# Fitting a nanobody to an M48 family peptidase

The starting design is a nanobody of 120 residues, modelled with all three of its binding loops (CDR1, CDR2 and CDR3) against an M48 family peptidase from Planctomycetota.

Target sequence: MRETIATWLGSFALDPVLRTHAVEVFTALPEPVRRDLMDDPAFVICDIAAGPDALAEVPVGLPQPGRGARSVALKRTLIRRPAAFVRWVIAHELAHAHLRNEGREPGEDPERAADALAAEWGYPRP

Starting nanobody: QVQLQESGGGLVQAGGSLRLSCAASGSIRRILVADWDRQAPGKQRELVATIGVMGRTRYADSVKGRFTISRDNAKNTVYLQMNSLKPEDTAVYYCNALILLSRSYLGRYWGQGTQVTVSS

Structure prediction before any mutation:
């Protein structure tokens, strides 16, 4: 299971630090949620440059949410944040992706719903 | 510098088969997601099939059981095998892909399309 997750995540454009955190979060997910995301051919997770460290030369646009895909884009600057915060961010974004796959987004308060689901998975908002 | 080139379209009788190819040229590291879309005259563009980096697939209901998307990573090519073709499959078919170019560089690219015409 963990080895399969790591191999799959190795297919995406993620900084090694972010990938290590993503492996931990995916490993902790309930199995139906993990299947929902890993079995979705359109799901992509990547990092992006942001702020003063931004790479200006991305030749075409970043992965776009909603183009038939449930994608997660993480700011690369997250590598400087505490592990608990980084893992919460990842879990929060995965919660959005899962809720969209279930047809529960957009809902009344999607940020609150994502926080609640991530907390259920063991990643409460820090 | 990355280009997607579709091929394999044409005129075919109802019940026939065609195989479309979408070849990515240029310096690419990996195709992460590839789609085939189609657009018939006067209609909106429709997602037909998707294939992910690990080979999982998804199809529009209208083509399930008749169309198969596949990929050859060594050739950086994505295929759409279209069987049991119907006149309503007549459309321009477009390939698009999310491609990893280098460590941190992603791009989405579109081909120019290939015409498929299914006669009764």
């Amino acid at each position: 299971m963990r080895e399969t997750i790591a191999t799959w995540l190795g297919s995406f454009a993620l900084d090694p630090v972010l990938r290590t955190h993503a492996v931990e979060v995916f490993t902790a997910l309930p199995e139906p949620v993990r299947r929902d995301l890993m079995d979705d051919p359109a799901f992509v997770i990547c990092d992006i440059a942001a702020g003063p460290d931004a790479l200006a030369e991305v030749p075409v646009g970043l992965p776009q949410p909603g183009r038939g895909a449930r994608s997660v884009a993480l700011k690369r600057t997250l590598i400087r944040r505490p592990a608990a915060f980084v893992r919460w961010v990842i879990a929060h974004e995965l919660a959005h992706a899962h809720l969209r796959n279930e047809g529960r987004e957009p809902g009344e308060d999607p940020e609150r719903a994502a926080d609640a689901l991530a907390a259920e998975w063991g990643y409460p908002r820090p | 510098q990355v280009q997607l080139q579709e091929s394999g379209g044409g005129l075919v009788q109802a019940g026939g088969s065609l195989r479309l190819s979408c070849a990515a040229s240029g310096s690419i590291r990996r195709i992460l997601v590839a789609d085939w879309d189609r657009q018939a005259p006067g209609k909106q563009r429709e997602l037909v099939a998707t294939i992910g980096v690990m080979g999982r697939t998804r199809y529009a209901d209208s083509v399930k059981g008749r169309f198969t998307i596949s990929r050859d990573n060594a050739k950086n090519t994505v295929y759409l095998q279209m069987n049991s073709l119907k006149p309503e499959d007549t459309a321009v078919y477009y390939c698009n892909a999310l491609i990893l170019l280098s460590r941190s560089y992603l791009g989405r690219y579109w081909g120019q399309g290939t015409q498929v015409t299914v006669s009764s």

In CDR1, R30 forms a hydrogen bond to the backbone of the target's S11, while L32 and V33 rest on the target's V44 and A42, respectively. The nanobody's D35 and its framework neighbour D37 form salt bridges with the target's R67.

In CDR2, T50 lies against the target's P41, V53 against its S11 and F12, and M54 against its W8. The same loop's R56 and R58 pair with the target's acidic D39 and D40. In CDR3, L98, L100 and L106 meet the target's V44, A13 and C46, respectively, and S104 forms a hydrogen bond to its R76.

All structures and effects on binding here come from computational prediction, not measurement. Each mutant is built on, and compared with, the best design so far, called the working design.

## 1. V53T

The nanobody's V53 sits against the target's S11 and F12. What happens when threonine, similar in shape but polar, takes its place?

The mutant is predicted to impair binding and is set aside. It has no reliable pose to inspect, but a hydroxyl probably suits the target's phenylalanine ring less well than the methyl group it replaces.

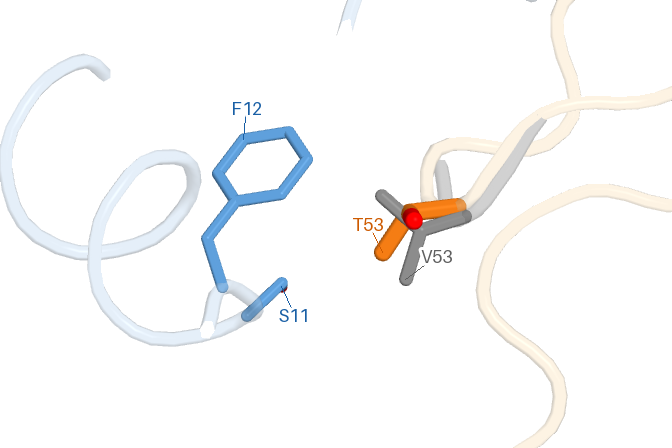
V53T is laid onto the earlier design's pose, with the old side chain in gray, the new one in orange and the target's S11 and F12 in blue. Throughout, dashed lines are the polar contacts of just the one model drawn; the description keeps to bonds found in a majority of the models.

## 2. V53T + Y105E

V53 contacts the target's S11 and F12, while the nanobody's Y105 only grazes the target's E57. How does the same threonine fare alongside a glutamate in CDR3?

This pair is predicted to impair binding severely and is dropped. The complex cannot be modelled with confidence. Since the loss exceeds that of V53T alone, Y105E seems to add a cost in this particular setting, though the contacts do not establish why.

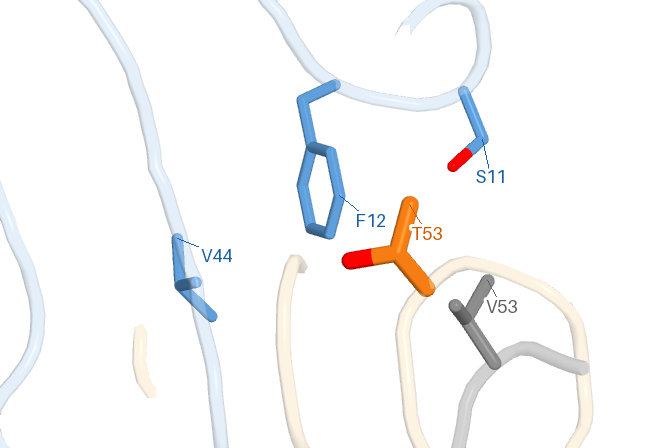
V53T is shown with the target's S11, F12 and V44.

## 3. R30K + L32F

In CDR1, R30 bonds to the backbone of the target's S11, and L32 leans on the target's V44. What follows from a different positive residue and an aromatic ring?

The replacements are predicted to improve binding, and both enter the working design. K30 keeps the hydrogen bond, and F32 spreads across the target's F12, V44 and C46, although the nanobody's L100 loosens from the target's A13. Fuller coverage of that hydrophobic patch is a plausible cause, but neither replacement is tested alone.

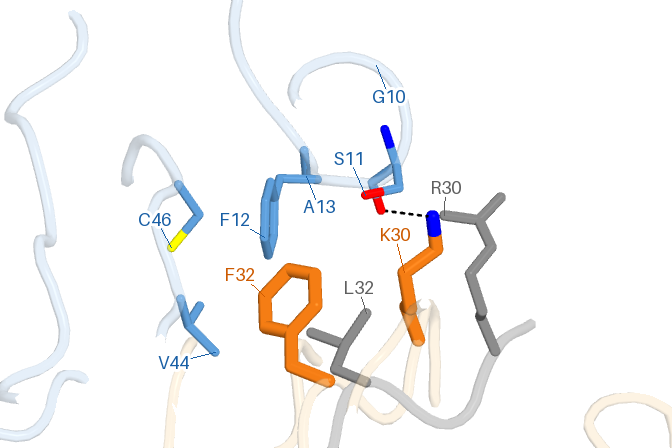
R30K + L32F is shown with the target's G10, S11, F12, A13, V44 and C46.

## 4. V33I

The nanobody's V33 rests on the target's A42. What difference does one more carbon make?

It is predicted to impair binding sharply, so valine stays. No trustworthy pose emerges. Valine may already fit closely against the small alanine, so that even a conservative change of shape disturbs the seating of the loop.

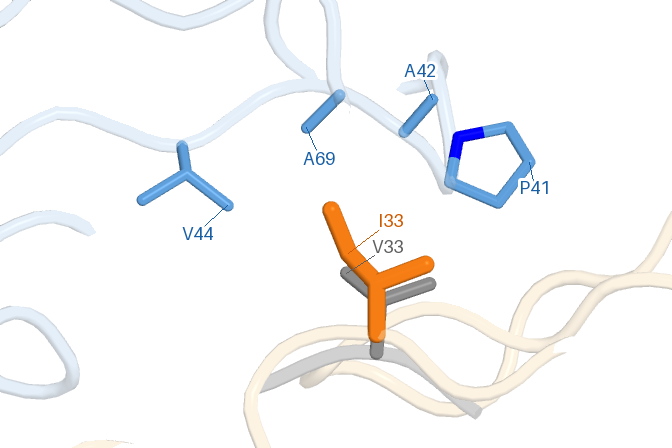
V33I appears beside the target's P41, A42, V44 and A69.

## 5. R103S + G107M

In CDR3, R103 forms a salt bridge with the target's D53, and G107 brushes its E57 and P59. What if the first shrinks and the second gains a long side chain?

The mutant is predicted to impair binding greatly and is discarded. Its placement is uncertain. Methionine may crowd the target or restrict a bend that glycine allows, but this mutant cannot separate that from the removal of the salt bridge.

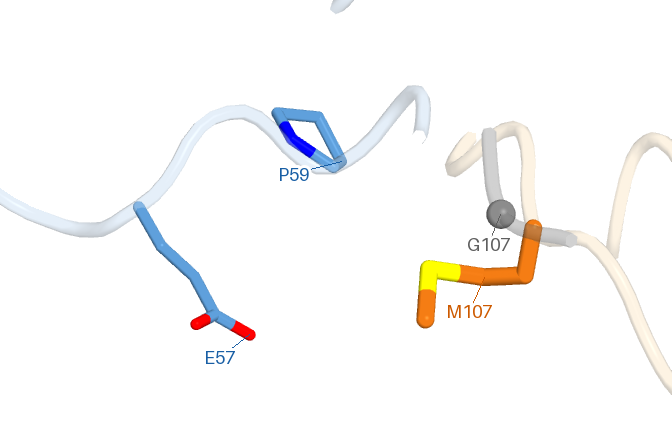
G107M is shown with the target's E57 and P59.

## 6. L100I + L106I

The nanobody's L100 now only skims the target's A13, while L106 presses against the target's C46 and P59. Does it matter if both leucines become their isomer?

Together they are predicted to impair binding severely, and the leucines remain. The new contacts cannot be read reliably. Isoleucine branches closer to the backbone, which could alter the loop's shape or its fit at either position.

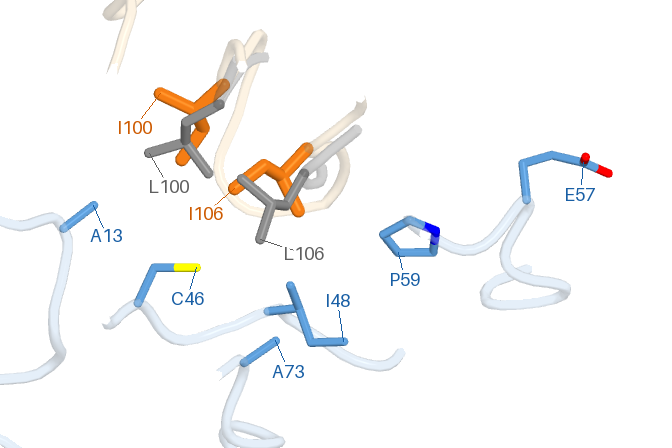
L100I + L106I appears with the target's A13, C46, I48, E57, P59 and A73.

## 7. L106S

The nanobody's L106 covers the target's C46 and P59. How does a small polar residue do there?

Serine is predicted to impair binding and is not kept. It makes only glancing contact along the target's A56 to V60 and no longer reaches C46. The likely cost is the hydrophobic surface that leucine buries.

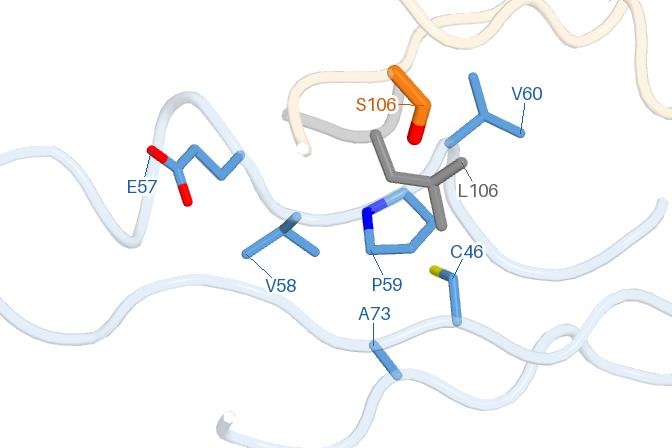
L106S is shown with the target's C46, E57, V58, P59, V60 and A73.

## 8. V33A + L98V

The nanobody's V33 and L98 lie on the target's A42 and V44, respectively. What comes of trimming both while keeping them nonpolar?

The pair is predicted to impair binding heavily, leaving the working design unchanged. There is no dependable pose, but shorter side chains may leave gaps against these small target residues. Either replacement, or both, could be responsible.

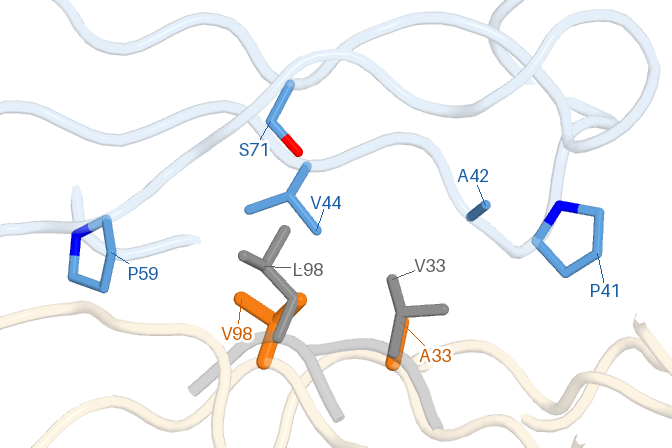
V33A + L98V appears with the target's P41, A42, V44, P59 and S71.

## 9. S104F

In the working design, S104 lightly touches the target's D47, I48 and A49. What does a large aromatic ring do here?

Phenylalanine is predicted to impair binding, so serine is retained. The mutant's position on the target is unclear. The ring may simply be too bulky for a place where CDR3 runs beside the target's chain.

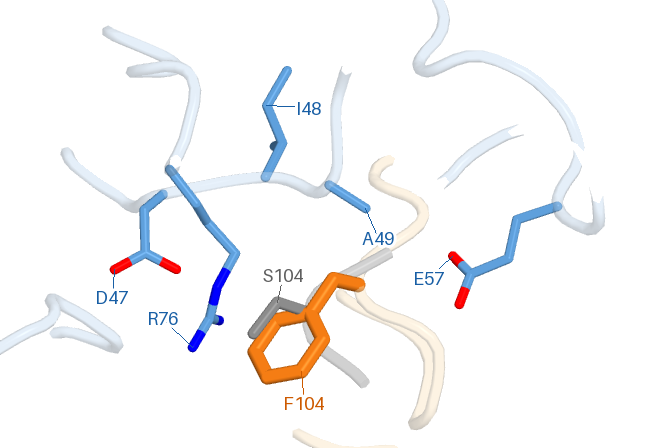
S104F is shown with the target's D47, I48, A49, E57 and R76.

## 10. A34Y

A34 in CDR1 makes no consistent contact with the target. Does replacing it with tyrosine change anything?

The replacement is predicted to improve binding and joins the working design. Y34 also lacks a lasting target contact, so the contacts do not explain the gain. One possibility is that it steadies the nanobody's neighbouring F32, V33 and D35, which do meet the target.

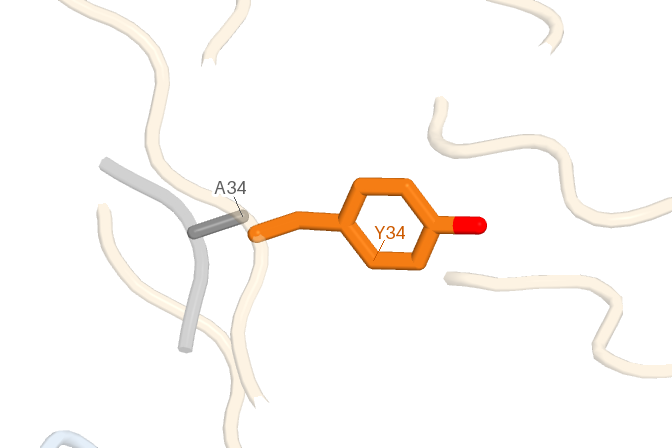
A34Y is shown with no target residue close enough to be drawn.

## 11. K30T + R56H

The nanobody's K30 bonds to the backbone of the target's S11. Its R56 lies along the target's D39 and P41 and forms a salt bridge with that aspartate. How do shorter side chains fare at these sites?

They are predicted to impair binding greatly, and neither is adopted. No clear pose results. Threonine may fall short of the backbone, and histidine, mostly uncharged at neutral pH, is a poor substitute in a salt bridge. Their separate effects are unknown.

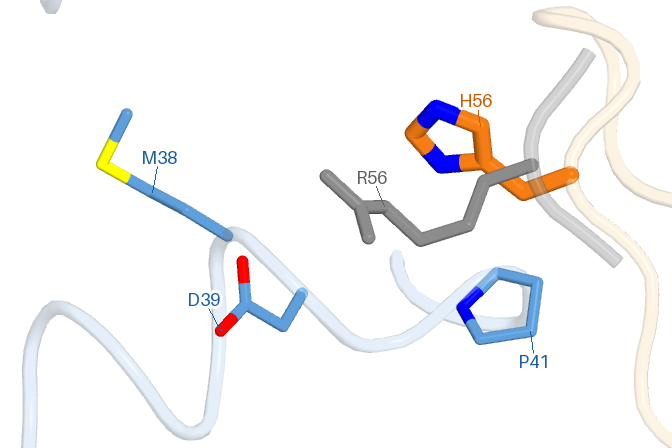
R56H appears beside the target's M38, D39 and P41.

## 12. F32G + L98F

The nanobody's F32 spans the target's F12, V44 and C46, and its L98 meets the same valine. What if the ring is removed from one position and added at the other?

This exchange is predicted to impair binding severely and is dropped. The modelled arrangement is unreliable. Glycine probably uncovers the hydrophobic patch and loosens CDR1, while a ring at 98 may fail to fill the gap or cause crowding of its own.

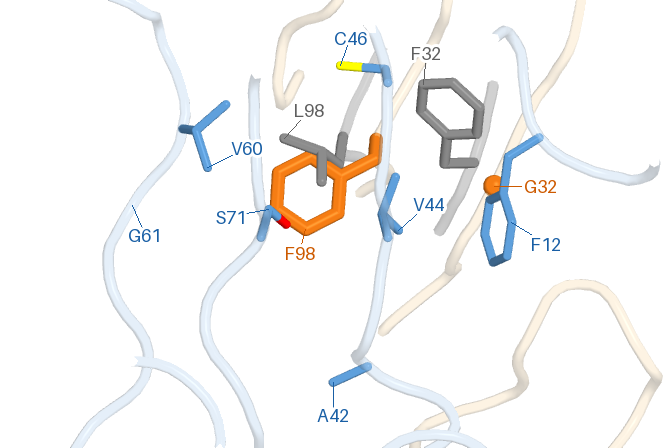
F32G + L98F is shown with the target's F12, A42, V44, C46, V60, G61 and S71.

## 13. T57N

T57 in CDR2 has only faint contact with the target's P41. What is the effect of another polar residue, asparagine?

The mutant is predicted to impair binding, and threonine stays. N57 touches that proline just as lightly, so the contacts offer no explanation. Threonine's branched side chain favours an extended backbone and may help position the nanobody's flanking R56 and R58.

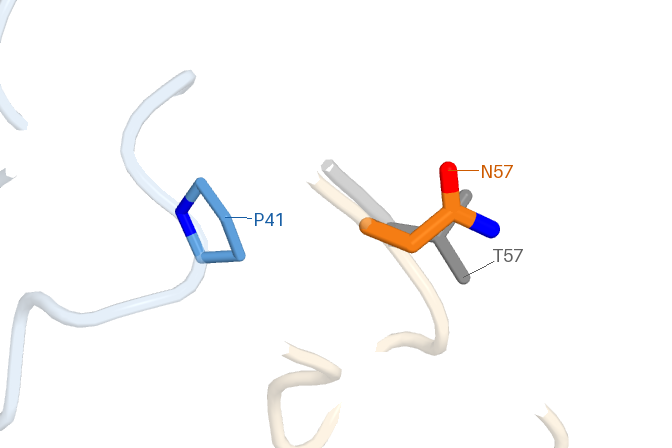
T57N appears beside the target's P41.

## 14. R103S + Y105E

In the current working design, R103 only grazes the target's A49, while Y105 rests on the target's A54 and E57. What happens when these two previously tried replacements are paired?

The combination is predicted to improve binding, and both are carried forward. S103 still grazes the target's A49, and E105 has no persistent contact, so no new interaction accounts for the gain. A less positive CDR3 might be more comfortable near the target's R76.

Each replacement appears earlier in an unfavourable mutant, with a different partner and a different working design. A pair's result is therefore not a verdict on each member.

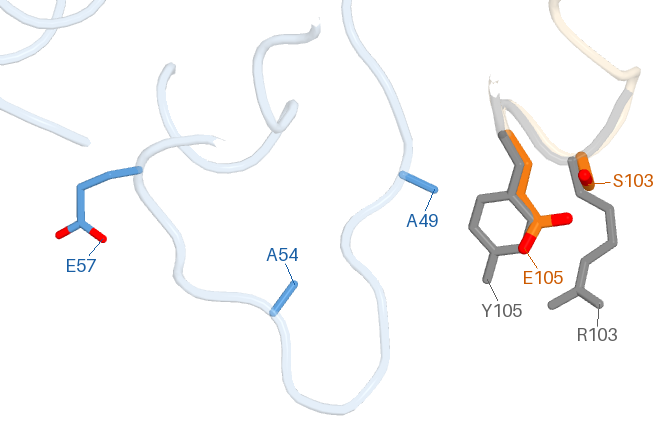
R103S + Y105E is shown with the target's A49, A54 and E57.

## 15. R58H + L100F

The nanobody's R58 forms a salt bridge with the target's D40 and lies against its P41. L100 in CDR3 skirts the target's A13, D47 and I48. How do rings suit these two positions?

The mutant is predicted to impair binding sharply and is set aside. It yields no convincing pose. Losing the arginine's charge pairing is a likely cost, though the added bulk at 100 may also contribute.

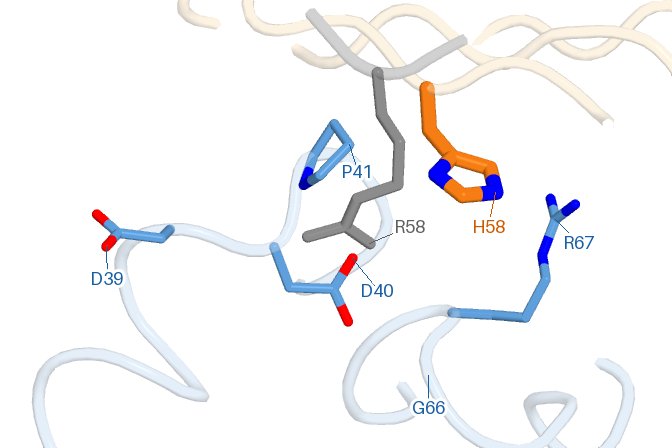
R58H appears with the target's D39, D40, P41, G66 and R67.

## 16. R29F + S104G

The nanobody's R29 sits near another positive residue, the target's R76. Its S104 now rests on the target's A49, with a hydrogen bond between their backbones. What follows from removing that charge and the serine's side chain?

Predicted binding is essentially unchanged, and the working design stands. F29 brushes the target's A13, and G104 keeps the backbone bond, which needs no side chain. Both replacements may be tolerated, or their effects may cancel.

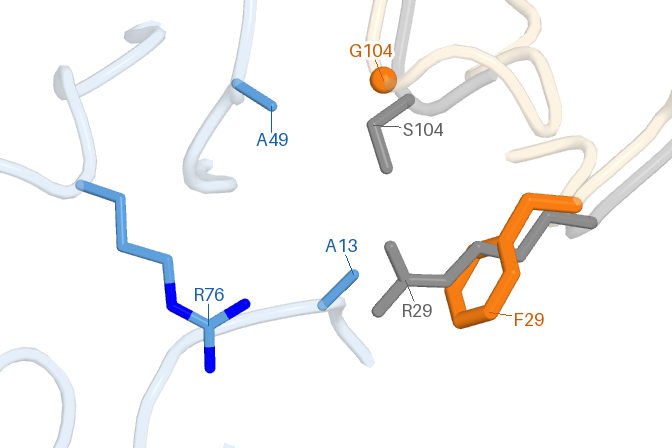
R29F + S104G is shown with the target's A13, A49 and R76.

## 17. K30F + R56K

The nanobody's K30 donates a hydrogen bond to the backbone of the target's S11, while R56 pairs with the target's D39 and leans on its P41. What if the first becomes aromatic and the second keeps its charge as lysine?

The pair is predicted to impair binding greatly and is not kept. K56 preserves the salt bridge but loses contact with the proline. F30, whose side chain cannot donate a hydrogen bond, scarcely reaches the target's S11. The backbone bond between the nanobody's S104 and the target's A49 also disappears, suggesting a wider shift that cannot be assigned to either replacement alone.

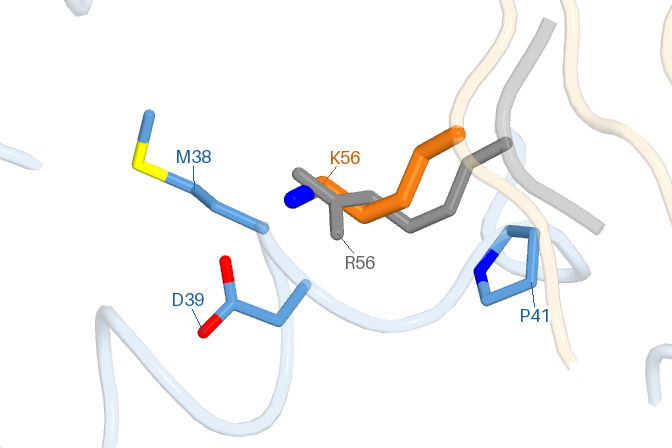
R56K appears beside the target's M38, D39 and P41.

## The final design and what the target wants

The best design overall is mutant 14, which carries R30K + L32F + A34Y + R103S + Y105E and is predicted to improve binding greatly over the start.

Final nanobody: QVQLQESGGGLVQAGGSLRLSCAASGSIRKIFVYDWDRQAPGKQRELVATIGVMGRTRYADSVKGRFTISRDNAKNTVYLQMNSLKPEDTAVYYCNALILLSSSELGRYWGQGTQVTVSS

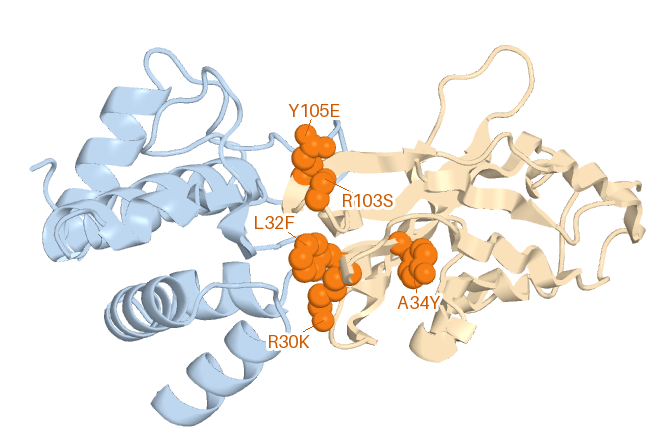
The final complex shows the target in pale blue and the nanobody in pale orange, with side chains that differ from the start as orange spheres.

The predictions favour a closely fitted hydrophobic centre. The nanobody's F32 covers the target's F12, V44 and C46, with valines at binder positions 33 and 53 and leucines at 98 and 106 around it. Shape appears to matter as much as hydrophobicity, especially where V33 meets the target's A42.

Around that centre, the favoured designs keep their polar partners. The nanobody's R56 and R58 face the target's D39 and D40, and its D35 and D37 face the target's R67, although those two binder aspartates are never varied. K30's side chain and S104's backbone reach the target's backbone at S11 and A49. The predictions also favour tyrosine at binder position 34, threonine at 57 and the S103 and E105 pair, for reasons the contacts leave open.

On the binder, they argue against polar replacements at 53 and 106 and extra bulk at 33 or 104. Less certainly, because the evidence comes from paired replacements, they warn against shrinking or reshaping the hydrophobic centre, enlarging G107, removing the hydrogen-bond donor at 30, or giving up the arginines at 56 and 58.